Interviewer: Which surface does this minibinder cover? Its target is a 3'-5' exoribonuclease Rv2179c-like domain-containing protein, possibly just one domain of it.

The target sequence: MKTHVMLDLETMGNGSNAAIVSIGAVVFNPSNGQLGAEFEEVINLNSAAYYSDIDAPTVTWWLSQGDEARAIFLKETPKSSLKDALLEFNQWLADLGESKDICLWGNGAGFDNVILMNSFKATRIRPNFIHWNDLDVRTIVRMGRDILGINPKETLVREGVHHSALDDAKFQAKYVSEIWGKFYMVTCYDADTQAVLEAEVTE

The starting binder: SKFLNEAWDTLIRLKMEVQEMVSAFKKGEPVDLERVKEIKKILEEMLADPKIKNKFLRSGLSRLLLVAKKFIIMVKRRQ

Designer: It covers a largely hydrophobic strip of the target, from Ile147 and Leu148 across helical Met185 and Val186 to Tyr189 in a loop, then past Val196 and Leu197 to the chain's end. The binder uses helices 1 and 3 and a loop. All structures and outcomes here come from computation, with nothing measured. Each design is built on, and compared with, the best so far, called the reference.

Interviewer: What happens with p.Ile12Lys, p.Gly60Ser and p.Leu64Ile?

Designer: The design ranks about level with the start, which remains the reference. In helix 1, Lys12 keeps isoleucine's contact with target Met185 but loses Lys182. In helix 3, Ser60 rests on target Val186, which glycine only grazes, while Ile64 still touches target Tyr189 without the backbone hydrogen bond. Gains and losses may cancel.

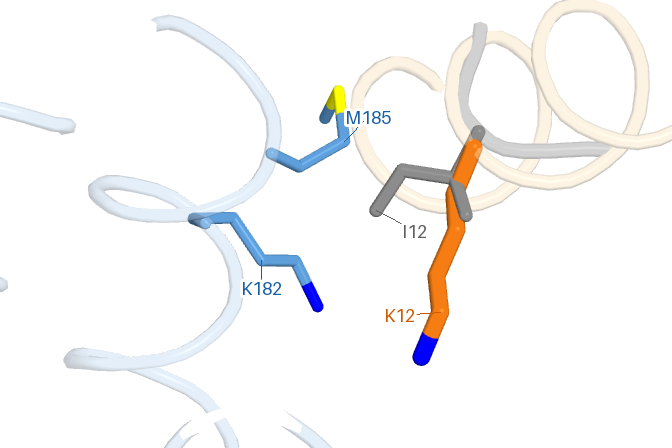
Binder p.Ile12Lys beside target Lys182 and Met185, with the old side chain gray, the new one orange and target residues blue. Throughout, dashed lines are the polar contacts of just the one model drawn; the discussion ignores those that don't recur across predictions.

Interviewer: And p.Arg77Lys, in helix 3?

Designer: Predicted binding is essentially unchanged. Both side chains are long and positive, and either donates a hydrogen bond to the backbone of target Thr202.

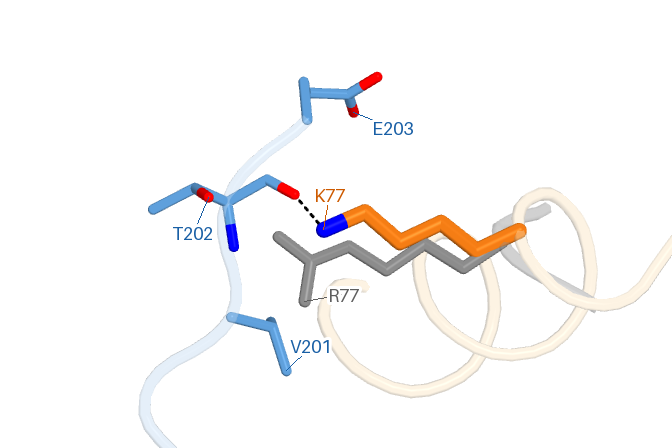
Binder p.Arg77Lys with target Val201, Thr202 and Glu203.

Interviewer: What about p.Val22Lys, p.Arg63Ala and p.Val67Ile?

Designer: That design ranks far lower, and the model cannot place it reliably. In the reference, Val22 in helix 1 and Val67 in helix 3 both meet target Val196, while Arg63 lies against target Tyr189. Larger side chains may crowd Val196, but no single replacement can be blamed.

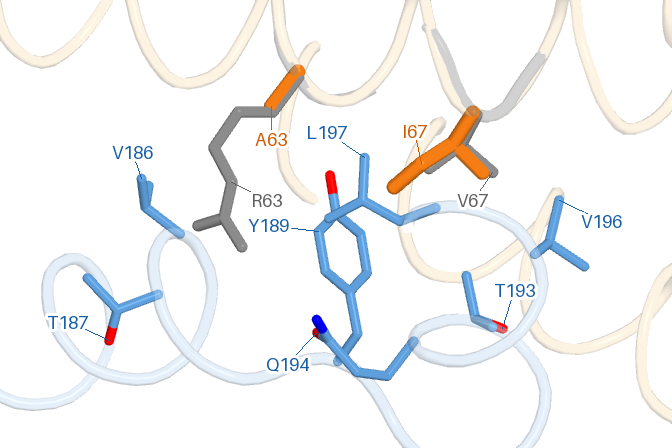
Binder p.Val67Ile and p.Arg63Ala laid onto the reference pose, near target Tyr189, Thr193 and Val196.

Interviewer: How do p.Lys15Ser, p.Val22Arg and p.Arg63Lys fare?

Designer: Binding is far less likely, by the model, and no dependable arrangement emerges. Serine is probably too short for the hydrogen bonds that Lys15, in helix 1, makes to the target backbone at Met185 and Cys188. Binder position 22 again puts a long, charged residue in place of a small hydrophobic one. Any of the replacements could contribute.

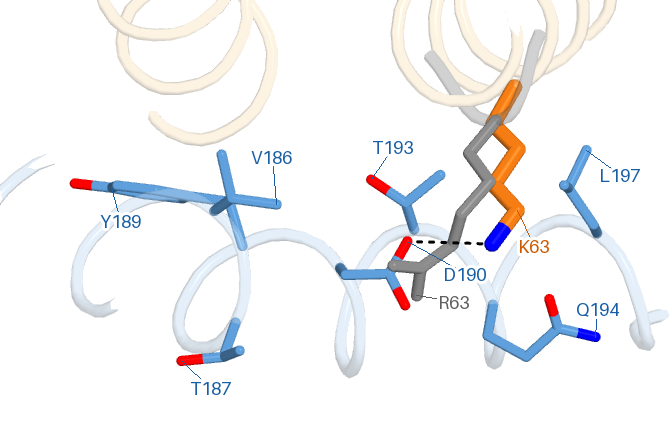
Binder p.Arg63Lys with target Val186, Tyr189 and Gln194.

Interviewer: What does p.Gln19Tyr do alone?

Designer: It leaves the ranking about where it is. This helix 1 position keeps its hydrogen bond to the target's Asp190 backbone and its contact with Thr193. The ring also reaches target Tyr189, without evident benefit.

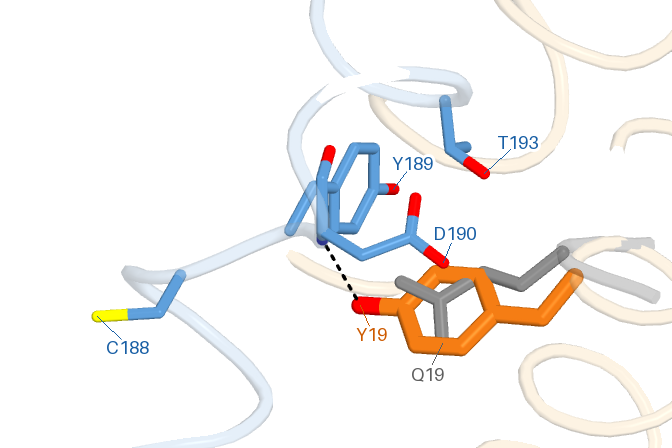
Binder p.Gln19Tyr with target Tyr189, Asp190 and Thr193.

Interviewer: And p.Gln19Met with p.Val22Leu and p.Arg77Lys?

Designer: This design is predicted to bind worse. Methionine cannot donate glutamine's hydrogen bond to target Asp190, Leu22 trades target Asp192 for Thr193, and binder Leu64 loses its hold on target Tyr189. Lys77 keeps its bond and is neutral alone, so suspicion falls on the other two.

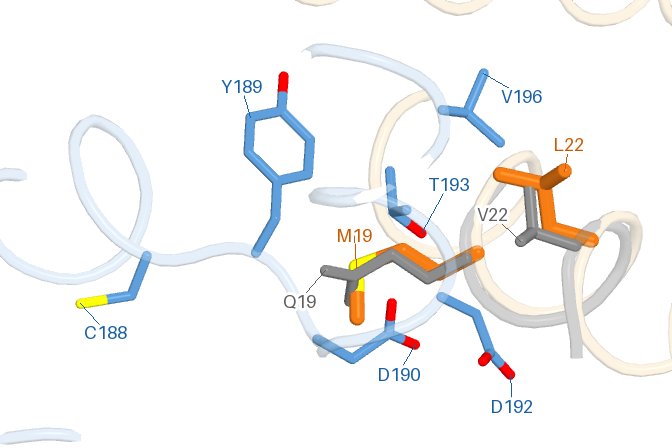
Binder p.Gln19Met and p.Val22Leu with target Asp190, Asp192, Thr193 and Val196.

Interviewer: What comes of p.Asn54Trp, in the binder's loop?

Designer: It ranks much like the reference. Asparagine touches target Leu148 and hydrogen-bonds to the Ile147 backbone. Tryptophan gives up that bond and spreads over target Ile147, Leu148 and Gly149, apparently an even exchange.

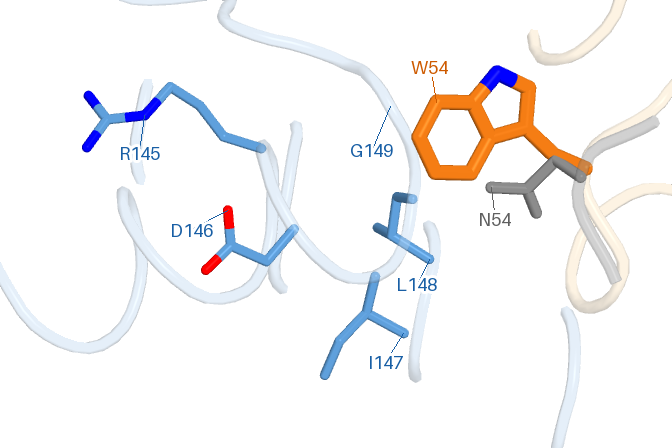
Binder p.Asn54Trp with target Ile147, Leu148 and Gly149.

Interviewer: How about p.Leu4Asn, p.Met16Ile and p.Arg77Leu?

Designer: The model finds binding about equally likely. In helix 1, Asn4 replaces leucine's packing against target Gly149 with a hydrogen bond to its backbone, and Ile16 nearly loses methionine's contact with target Met185. Nonpolar Leu77 drops the bond to target Thr202.

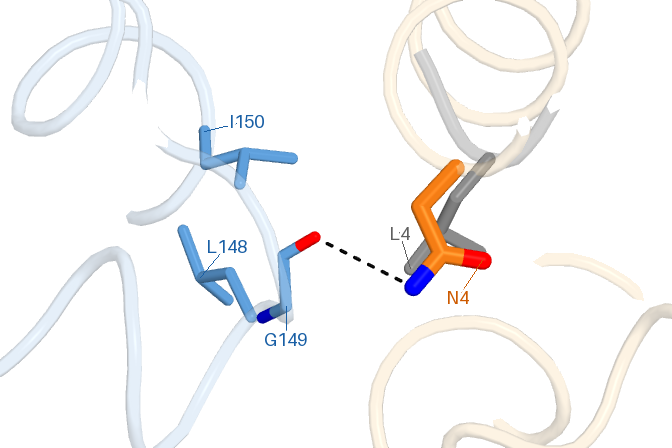
Binder p.Leu4Asn with target Leu148, Gly149 and Ile150.

Interviewer: And p.Arg63Ile by itself?

Designer: The ranking hardly moves. Isoleucine loses arginine's hydrogen bond to the target's Val186 backbone, but stays against Tyr189 and reaches Leu197. That suggests hydrophobic packing can suffice at this helix 3 position.

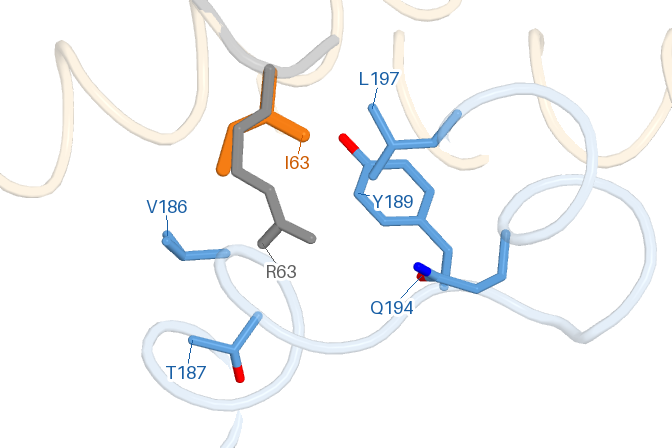
Binder p.Arg63Ile with target Val186, Tyr189 and Leu197.

Interviewer: What about p.Arg77Val?

Designer: It is predicted to bind about as well as the start, still our reference. Short, nonpolar valine makes no consistent target contact, so arginine's bond to target Thr202 seems dispensable.

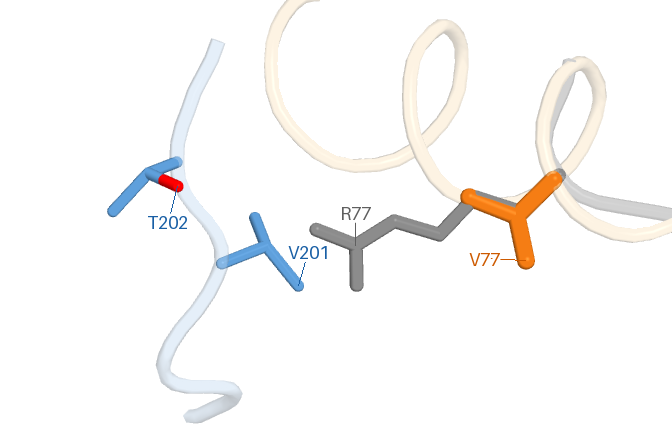
Binder p.Arg77Val with target Val201 and Thr202.

Interviewer: And p.Asn54Val?

Designer: This design ranks higher and becomes the reference. Valine forfeits the hydrogen bond to target Ile147 and keeps the contact with Leu148. A compact hydrophobic side chain may suit that leucine better than polar asparagine or bulky tryptophan, though the contacts alone do not explain the gain.

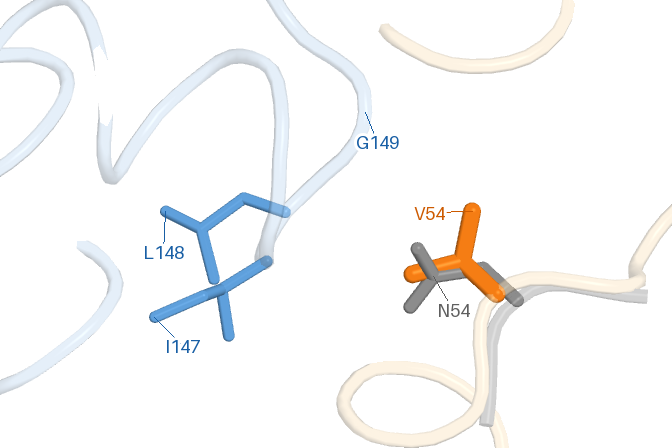
Binder p.Asn54Val with target Ile147, Leu148 and Gly149.

Interviewer: With Val54 carried forward, what do p.Lys15Ile, p.Leu64Arg and p.Ile73Thr do?

Designer: Predicted binding is far worse, with no trustworthy placement. Ile15 cannot supply lysine's hydrogen bonds, Arg64 introduces charge where leucine meets target Tyr189, and Thr73, in helix 3, offers less hydrophobic surface toward target Val201. Their effects cannot be separated.

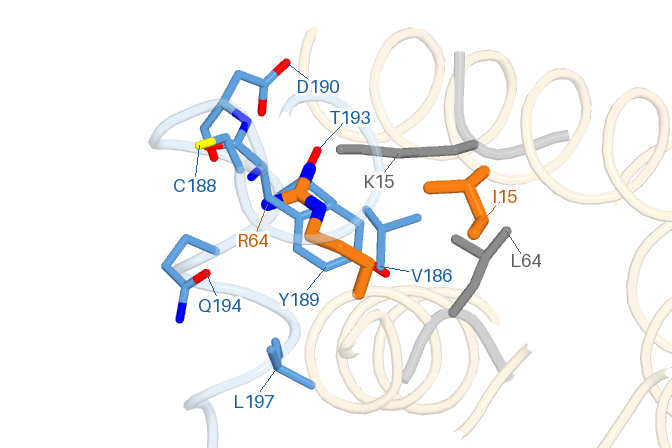
Binder p.Leu64Arg and p.Lys15Ile laid onto the reference pose, near target Cys188, Tyr189 and Thr193.

Interviewer: What happens with p.Lys15Val, p.Val22Tyr and p.Arg77Tyr?

Designer: The design ranks lower. Val15 still touches target Met185 and Tyr189, but lysine's bonds to the backbone disappear. Tyr22 keeps valine's partners, and Tyr77 only brushes the target's tail. Binder Leu64 also stops packing against Tyr189. The lost bonds at position 15 are a plausible cause, though not an isolated one.

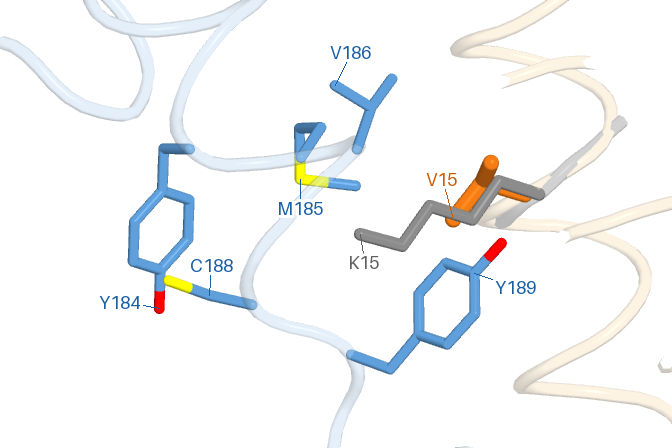
Binder p.Lys15Val with target Met185, Cys188 and Tyr189.

Interviewer: And p.Phe56Met, p.Leu64Trp and p.Phe71Glu, all in helix 3?

Designer: By the model, this design is far less likely to bind, and its position on the target is uncertain. The reference's Phe56 ring sits against target Leu148, Phe183 and Val186, a hydrophobic patch that methionine may fill poorly. Trp64 could crowd target Tyr189, and Glu71 adds charge where phenylalanine skims target Val196. Which matters most is unresolved.

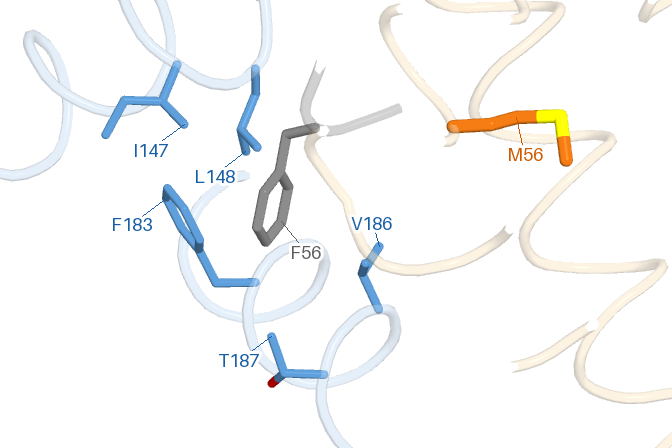
Binder p.Phe56Met laid onto the reference pose, near target Leu148, Phe183 and Val186.

Interviewer: How do p.Leu11Trp, p.Arg63Ser and p.Val67Tyr compare?

Designer: Together they rank lower. Trp11, in helix 1, gains packing against target Met185 and Val186, but little Ser63 leaves target Tyr189, as does binder Leu64. Tyr67 loses target Val196 and hydrogen-bonds to Gln194. Uncovering Tyr189 may outweigh the new contacts.

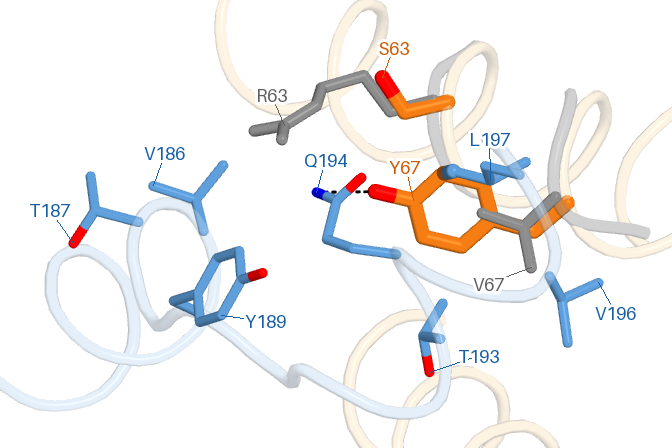
Binder p.Val67Tyr and p.Arg63Ser with target Tyr189, Gln194 and Val196.

Interviewer: What about p.Lys15Tyr alone?

Designer: Predicted binding stays about the same, so lysine remains. Tyrosine keeps the packing against target Met185 and Tyr189, adds Thr193, and hydrogen-bonds to Asp190 instead of the Met185 and Cys188 backbone. Reach and hydrogen bonding may matter more here than charge.

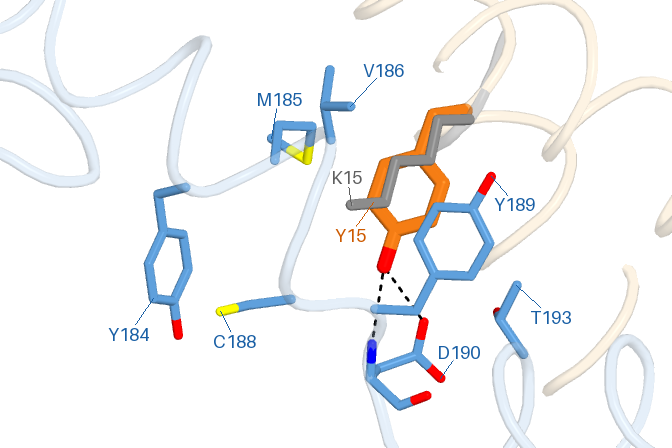
Binder p.Lys15Tyr with target Met185, Tyr189, Asp190 and Thr193.

Interviewer: And p.Trp8Tyr, p.Lys26Ala and p.Arg77Gln?

Designer: That design ranks far higher and becomes the reference. In helix 1, Tyr8 preserves tryptophan's hydrogen bond to the target's Leu148 backbone and its packing against Leu148, Ile150, Lys182 and Val186. Further along, Ala26 gives up a salt bridge to target Asp192, while Gln77 keeps the bond to target Thr202. Binder Leu11 and Ile12 now meet target Val186, and binder Val67 reaches Tyr189. Perhaps the smaller ring lets the helices settle closer, but the credit belongs to the combination.

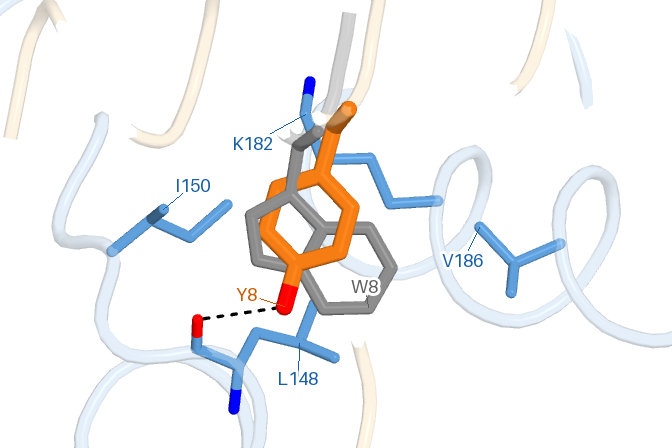
Binder p.Trp8Tyr with target Leu148, Ile150, Lys182 and Val186.

Interviewer: Which design is best overall?

Designer: That one, carrying p.Trp8Tyr, p.Lys26Ala, p.Asn54Val and p.Arg77Gln. It ranks far higher than the start, and its interface is predicted with confidence.

Its sequence: SKFLNEAYDTLIRLKMEVQEMVSAFAKGEPVDLERVKEIKKILEEMLADPKIKVKFLRSGLSRLLLVAKKFIIMVKQRQ

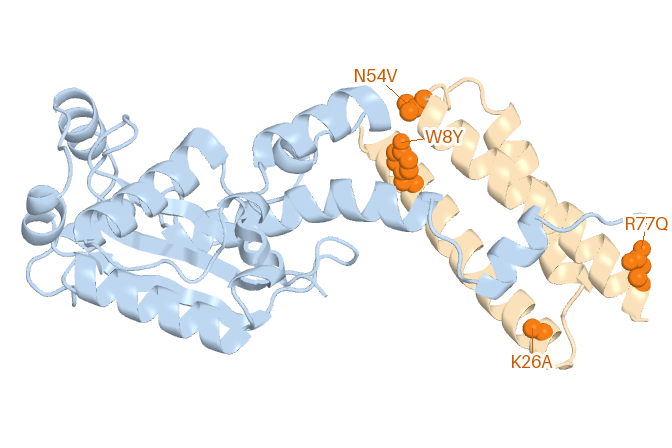
The final complex, with the target pale blue, the binder pale orange and side chains that differ from the start as orange spheres.

Interviewer: So what does this target want from a binder?

Designer: The predictions favor hydrophobic cover, supported by hydrogen bonds to the target backbone. Around target Leu148 and Val186, that means aromatic residues at binder positions 8 and 56 and a compact valine at 54, the only replacement shown to rank higher alone. Along the target's Met185 to Asp190 stretch, they favor long hydrogen-bond donors: lysine or tyrosine at binder position 15, and glutamine or tyrosine at 19.

They also favor covering target Tyr189 with binder Leu64 and arginine or isoleucine at 63, and meeting target Val196 with valines at binder positions 22 and 67. Binder position 77 is permissive, and the salt bridge from 26 appears unnecessary.

The predictions lean against short side chains at binder positions 15 and 63, and against added bulk or charge at 22, 64 and 67. Those cautions come from combined replacements, so each is tentative for any single position.